Designing an antibody against an SMI1/KNR4 family protein

The target was an SMI1/KNR4 family protein from Kineosporia.

Target sequence: MSPTSSAEWQQFLTEFSARRPYAPEWGAQPPNQEWHGREPATEAELSAAEQRLGTDLPPDLRNFLACSNGWQNLDELYGLHSAAELRWVNDPQHDLLDVWSSFEEIIEVISGCLIVLDDGSGVYGLLRPNEQPKPNQQAYSWAAGDGEDPVPYPSFSAMVTALAEGAHQPAGSGRPSS

Starting antibody Fv, with heavy chain (HC) and light chain (LC) each numbered sequentially: VH: QVQLQESGPGLVAPSQSLSITCTVSGFSLTSKAVNWVRQPPGKGLEWLGMITRRGKTAYNSALKSRLSISKDNSKSQVFLKMNSLHTDDTARYYCARLESYHFDYWGQGTTVTVSS VL: DIVLTQSPASLSASVGETVTITCRASGNIYLHLAWYQQKQGKSPQLLVYYASNLADGVPSRFSGSGSGTQYSLKINSLQPDDFGSYYCQHSNGRRTTFGGGTKLEIK

Predicted structure:
């Protein structure tokens, strides 16, 4: 099942890293680094994010950030936000509501979500931290740049597990070279 | 190697229907969306519509009553159908692969002339 | 529906010159803008995506910039191979629109 505790996250992310090359976005890194995640978020950073957002973070997201404060390795989890990067879909510096305003069904789905993943290439991870309008639809992965509808998941950790298994990258297809 | 190739009728009479096939290779239609774009002689590009990897379609609002896009994933083919042709529909017709809000690969295009 | 207004419609320039083509959107498109080059008789080819990222194989003398409703493509030190037509494009993933095009001709 999907990781929720800090120990489960640590094991999951270590095993995920071991199956992939180390390819950080931000310049040269030691080539033999075994841990592909970032430094853990401190309790102060997590609390500051909750105060800024006006909501408690769900435990699985909070525990993920306590293991890795975002994800910047160029793999299937690339673009998972740090605590400081979390923001609401209706943040005026994000275009999801403005860009998709003519698509009422999509607006209904994404309203009330935090953006928890943005890969810069049109894939978003979304999370409702508050009471859900439907059970088992707390999170979404959304290949918006490919014209797709959001795909629901029961939790942040379920969404991340699906992404790690290639939910938006078909079998036999590698990332385009860039 | 990613490739898209359009195949169409060349010459069609007004009021008839147009059918164009886009055959793709080097990727699966279950992984990427395909868009249709046309270009009248000496004019700019006009988006016609698209089909997503999961089969959802969208169309140019001005043309949607005349357009239908479908695909056959197993044959790696995307189909464009346009009804009730006018001479203004004379154009080069392209299919293109959607990648993250832009078109990274285009077919060579096929010219369709609508004339009596 | 977003409308893209491209300027100028045509442009004459000499090899070695620097030119700038602009694209204005009718509303904020949040960097979801691409540029394509189309040489006479050929298909369009991607130059720039997400406003400023060069596509693979595109020379660094091309650059894209902009934000909000105002975007530009700059070509430094024009080469003979650069003459042709240029189009800006916006997509929200499902719907797409193109600018009217700019024809870049040798002076």

All structures and binding outcomes here were computational predictions, and none was measured.

Step 1. We began with HC R54I, in CDR-H2. Arg54 lay against the target's Glu148 and formed a salt bridge with it. The predicted verdict on this variant was strongly detrimental, so the starting design remained the current lead. No reliable pose emerged, which left no new contacts to inspect. Isoleucine is short, branched and uncharged, and it probably could not replace a long, positive side chain beside an acidic loop.

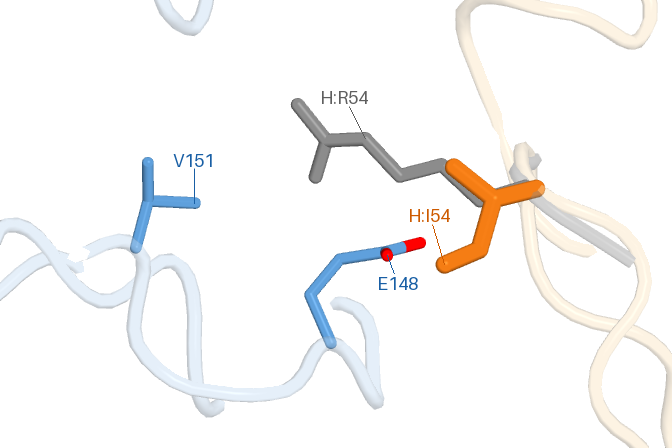
HC R54I overlaid on the earlier pose near target Glu148 and Val151, with the old side chain gray, the new one orange and target residues blue. Dashes in these pictures mark polar contacts in a single prediction; the text follows the consensus of the predictions, so the two can differ.

Step 2. Next came HC S100D, in CDR-H3. Ser100 touched the target's Ser121 and hydrogen-bonded to its backbone, while its own backbone bonded to target Asp146. With S100D, the modelled association seemed to deteriorate sharply, and the edit was dropped. The variant could not be placed with confidence. Aspartate lacks serine's hydroxyl donor and would bring negative charge near Asp146, both plausible liabilities.

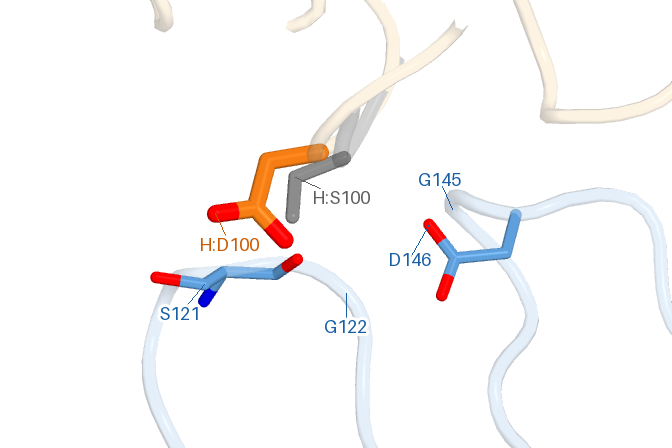
HC S100D overlaid on the earlier pose, with target Ser121, Gly122, Gly145 and Asp146.

Step 3. This step paired HC R53Y with HC K56L. Arg53 had a salt bridge and a backbone hydrogen bond to target Glu148, plus a hydrogen bond to His168. Lys56 formed a salt bridge with target Asp149. With both edits in place, predicted binding fell steeply, and neither was kept. The pose was uncertain. Stripping positive charge from CDR-H2 was the likely cost, though we could not divide the blame between the edits.

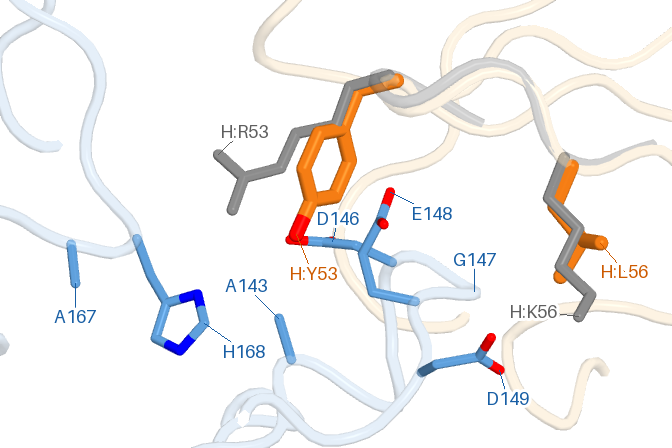
HC R53Y and K56L overlaid on the earlier pose, with target residues including Glu148, Asp149 and His168.

Step 4. In CDR-L3 we tried LC N92E with LC R95K. Asn92 rested against target Val99, and Arg95 against target Phe103. The computed verdict was inconsequential, and the current lead stood. Glu92 still touched Val99, while Lys95 kept Phe103 and added contact and a hydrogen bond with Ser102. Elsewhere, HC Arg53 lost its backbone bond to Glu148. The edits may have been individually mild, or their effects may have cancelled.

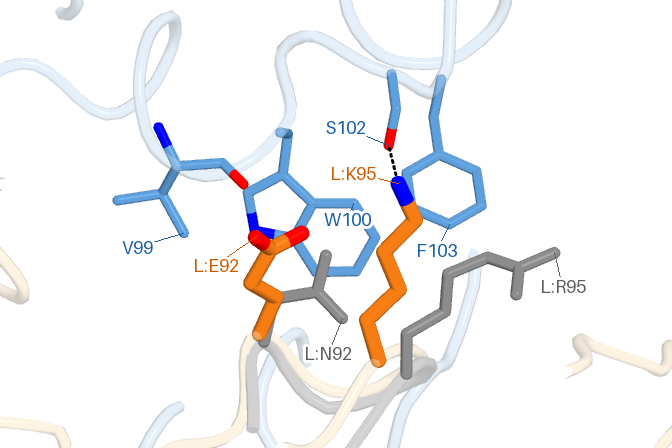
LC N92E and R95K beside target Val99, Trp100, Ser102 and Phe103.

Step 5. Here HC S100L came with LC N92L. Ser100 made hydrogen bonds to target Ser121 and Asp146, and Asn92 touched target Val99. With the two leucines, the predicted association seemed to deteriorate badly, so both were discarded. No trustworthy pose was found. Leucine at HC 100 would remove the hydroxyl and might crowd the Ser121 loop, but the LC edit could also have contributed.

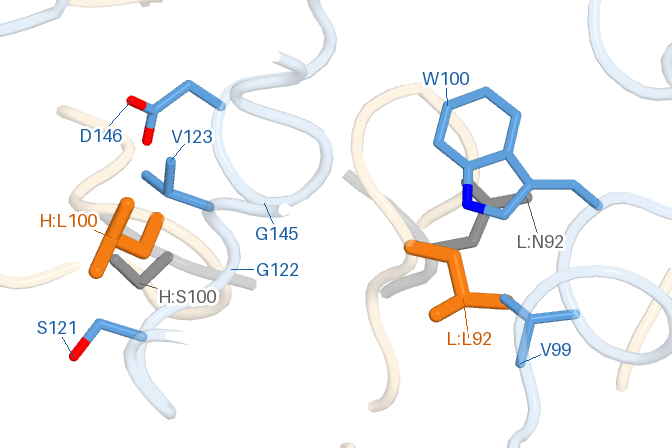
LC N92L and HC S100L overlaid on the earlier pose, with target residues including Val99, Ser121 and Asp146.

Step 6. We then combined HC K56H and LC R94N. Both original residues formed salt bridges with target Asp149. Arg94 also lay along Trp100, Phe103 and Gly147, hydrogen-bonding to the glycine's backbone. With these edits in place, computed binding fell far below the current lead's, and we kept neither. The model gave no dependable arrangement. Histidine is mostly neutral and asparagine is short and uncharged, so Asp149 presumably lost both positive partners at once.

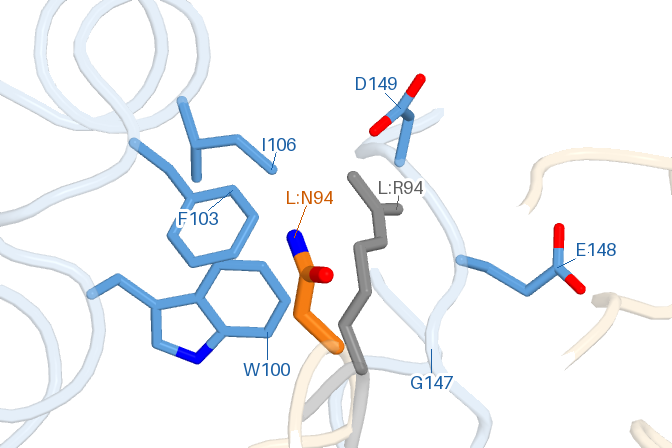
LC R94N overlaid on the earlier pose, with target residues including Trp100, Phe103, Gly147 and Asp149.

Step 7. The next edit was HC L98Y, in CDR-H3, where Leu98 sat against target Asp146. The predicted verdict was heavily detrimental, and leucine stayed. The complex could not be modelled convincingly. A large, rigid ring may simply not have fitted beside the short helix that carries Asp146.

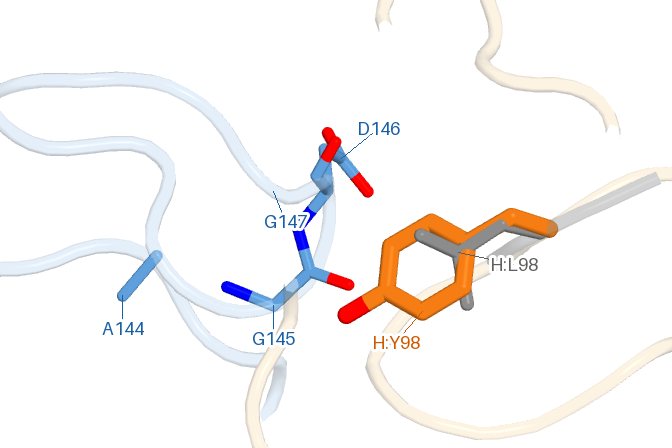
HC L98Y overlaid on the earlier pose, with target Ala144 through Gly147.

Step 8. We turned to LC Y50T, in CDR-L2. Tyr50 had no consistent contact with the target. With Y50T, the modelled association seemed to improve, and this variant became the current lead. Thr50 made no consistent contact either, but others appeared: HC Arg53 with target Pro170, LC Tyr30 with Gln93, and LC Asn92 with Trp100. The smaller side chain may have let neighbouring loops settle differently, although the contacts did not directly explain the gain.

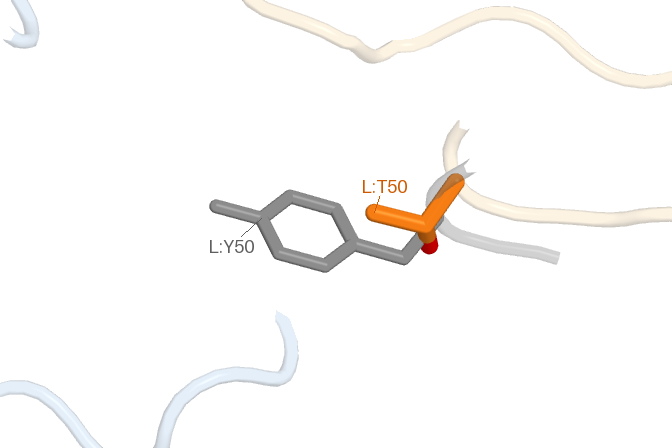
LC Y50T, with no target residue close enough to be drawn.

Step 9. On that background we tried LC Y30K and LC N92W. Tyr30, in CDR-L1, covered target Gln93, His94, Asp95, Asp98 and Val99, and hydrogen-bonded to Asp98. Asn92 touched target Trp100. With the pair in place, expected binding fell a long way, and both were set aside. The pose was unreliable. Lysine might suit the nearby aspartates in charge, but it lacks tyrosine's broad, flat face. Tryptophan may also have been too bulky at 92.

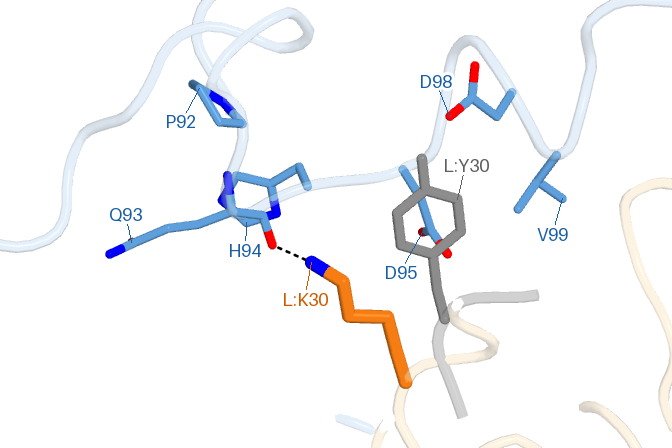
LC Y30K beside target Pro92 through Asp95, Asp98 and Val99.

Step 10. This step joined HC L98F to LC G93A. Leu98 contacted target Asp146, and Gly93 made a backbone-to-backbone hydrogen bond with target Gly147. The computed verdict was strongly detrimental, leaving the current lead unchanged. No pose was convincing. Phenylalanine may have crowded the site as tyrosine seemed to, and even alanine's methyl could disturb such a close approach of backbones. Either edit might have sufficed.

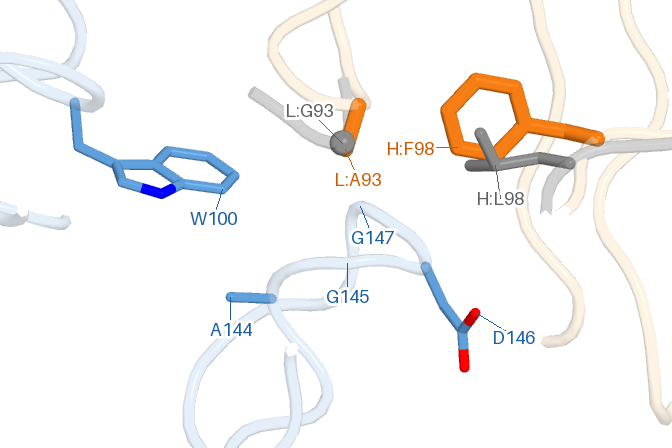
LC G93A and HC L98F, with target Trp100 and Ala144 through Gly147.

Step 11. Back in CDR-H2, we made HC T52F and HC K56F. Thr52 touched target Gly147 and Glu148 and hydrogen-bonded to the latter, while Lys56 paired with target Asp149. With both phenylalanines, the predicted association seemed to deteriorate severely, and neither went forward. The binder's placement was uncertain. Bulky nonpolar rings could supply neither the hydrogen bond nor the salt bridge, and were probably a poor match for this acidic loop.

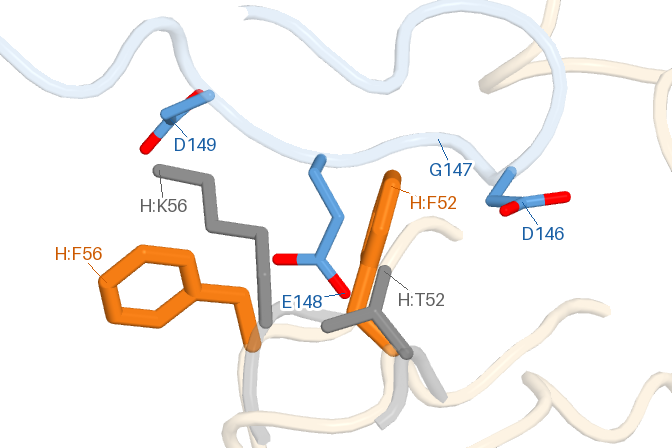
HC T52F and K56F overlaid on the earlier pose, with target Asp146 through Asp149.

Step 12. We revisited CDR-H3 with HC S100G. Ser100 still bonded to the backbone of target Ser121 and, through its own backbone, to Asp146. With S100G in place, predicted binding fell, though less than with aspartate, and serine was retained. Gly100 only brushed target Ser121, Gly145 and Gly172, and neighbouring HC Tyr101 lost its backbone bond to Gly145. Alongside the aspartate and leucine variants, this suggested that a small, neutral hydroxyl helped hold the loop in position.

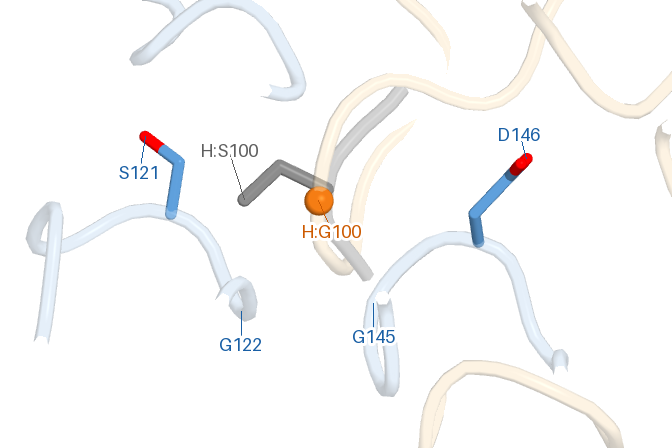
HC S100G beside target Ser121, Gly122, Gly145 and Asp146.

Step 13. Next were LC H32L and LC R95L. His32 had hydrogen-bonded to target Asp95 in the starting design, but by now only grazed His94. Arg95 lay against target Phe103. The predicted verdict was beneficial, and both edits entered the current lead. Leu32 contacted target Val99 and Leu95 kept Phe103, although LC Tyr30 slipped away from Gln93 and His94. Nonpolar side chains plausibly suited this valine and phenylalanine, but neither edit was tested alone.

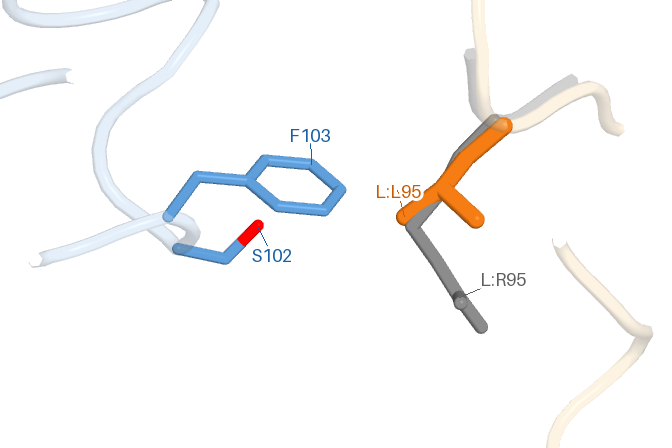
LC R95L beside target Ser102 and Phe103.

Step 14. We then tried HC K56H with HC L98R. Lys56 held its salt bridge to target Asp149, and Leu98 touched target Asp146. With these edits, the computed association seemed to deteriorate greatly, and both were dropped. His56 made only glancing contact with Glu148 and Asp149. Arg98 bonded to the backbone of target Gly145 and formed no salt bridge with Asp146. HC Tyr101 lost its own bond to Gly145, and LC Asn92 lost its Trp100 contact and a hydrogen bond to the Val99 backbone. The missing lysine charge, another oversized residue at 98, or both could have been responsible.

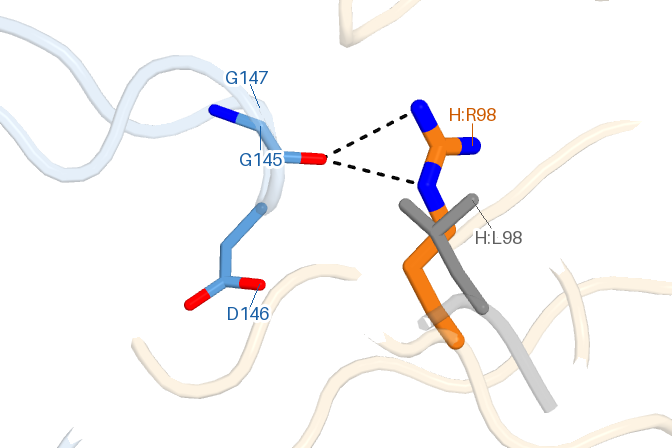
HC L98R beside target Gly145, Asp146 and Gly147.

Step 15. This step combined HC R53K and HC Y101H. Arg53 had a salt bridge and a backbone bond to target Glu148. Tyr101 touched target Gly122 and Gly145, with a backbone bond to Gly145. With both in place, predicted binding rose, and the variant became the current lead. Lys53 kept the backbone bond to Glu148 but moved its salt bridge to Asp146. His101 retained only the contact with Gly145, without the hydrogen bond, while LC Tyr30 and Leu32 gained contact with target His94. Giving Asp146 a positive partner may have helped, though the two edits were not separated.

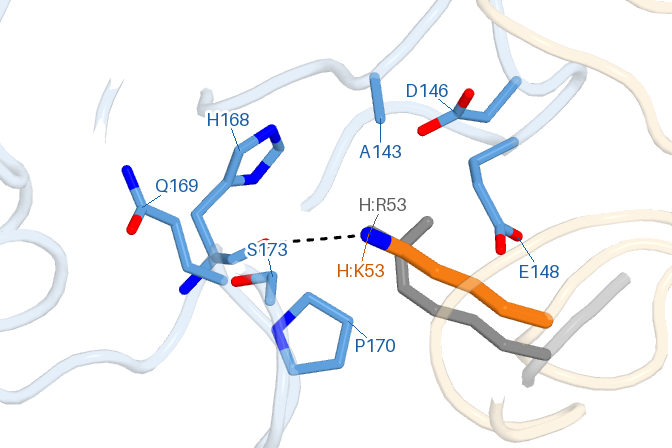
HC R53K, with target residues including Asp146, Glu148 and His168.

Step 16. We tested LC N92E on its own. Asn92 now hydrogen-bonded to the backbone of target Val99 and touched Trp100. The predicted verdict was detrimental, so asparagine stayed. Glu92 contacted Trp100 and Phe103 but lacked the Val99 bond, and LC Tyr30 and Leu32 lost His94. Gains elsewhere did not compensate: HC Arg54 reached target Val151, and HC Ser100 and His101 regained backbone bonds to Asp146 and Gly145. Glutamate cannot donate a hydrogen bond as asparagine does. That may have mattered less in step 4, where Asn92 had no such bond to lose and R95K accompanied the edit.

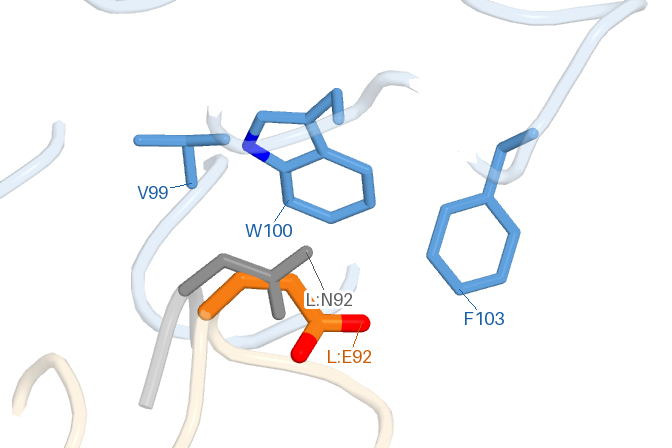
LC N92E beside target Val99, Trp100 and Phe103.

The best design overall came from step 15 and carried HC R53K and Y101H with LC H32L, Y50T and R95L. It was predicted to bind far better than the start, with a confidently modelled interface.

Final sequence: VH: QVQLQESGPGLVAPSQSLSITCTVSGFSLTSKAVNWVRQPPGKGLEWLGMITKRGKTAYNSALKSRLSISKDNSKSQVFLKMNSLHTDDTARYYCARLESHHFDYWGQGTTVTVSS VL: DIVLTQSPASLSASVGETVTITCRASGNIYLLLAWYQQKQGKSPQLLVYTASNLADGVPSRFSGSGSGTQYSLKINSLQPDDFGSYYCQHSNGRLTTFGGGTKLEIK

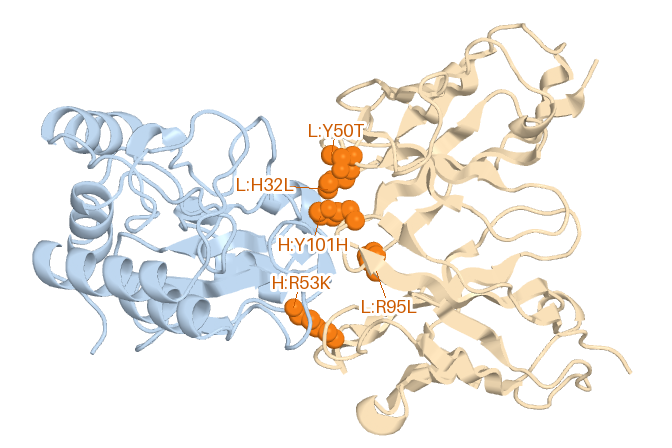
The final complex, with the target pale blue, the binder pale orange and side chains that differ from the start as orange spheres.

So what did this target want? Above all, the predictions favored positive and hydrogen-bonding side chains around its acidic stretch from Asp146 to Asp149. HC Lys53 faced Asp146, HC Thr52 and Arg54 met Glu148, and HC Lys56 and LC Arg94 shared Asp149. Close to the target's backbone, they favored modest size: serine at HC 100, leucine at HC 98 and glycine at LC 93.

Along the target surface from Gln93 to Phe103, the predictions favored tyrosine at LC 30, a neutral hydrogen-bond donor at LC 92, and leucines at LC 32 and 95. Threonine was preferred to tyrosine at LC 50, outside the contact surface, and histidine was accommodated at HC 101. They disfavored removing positive charge from CDR-H2, enlarging HC 98, losing the hydroxyl at HC 100, and placing an acid there or, in the final design, at LC 92. Many of these preferences came from paired edits, so the firmest were those isolated at HC 54, 98 and 100 and at LC 50 and 92.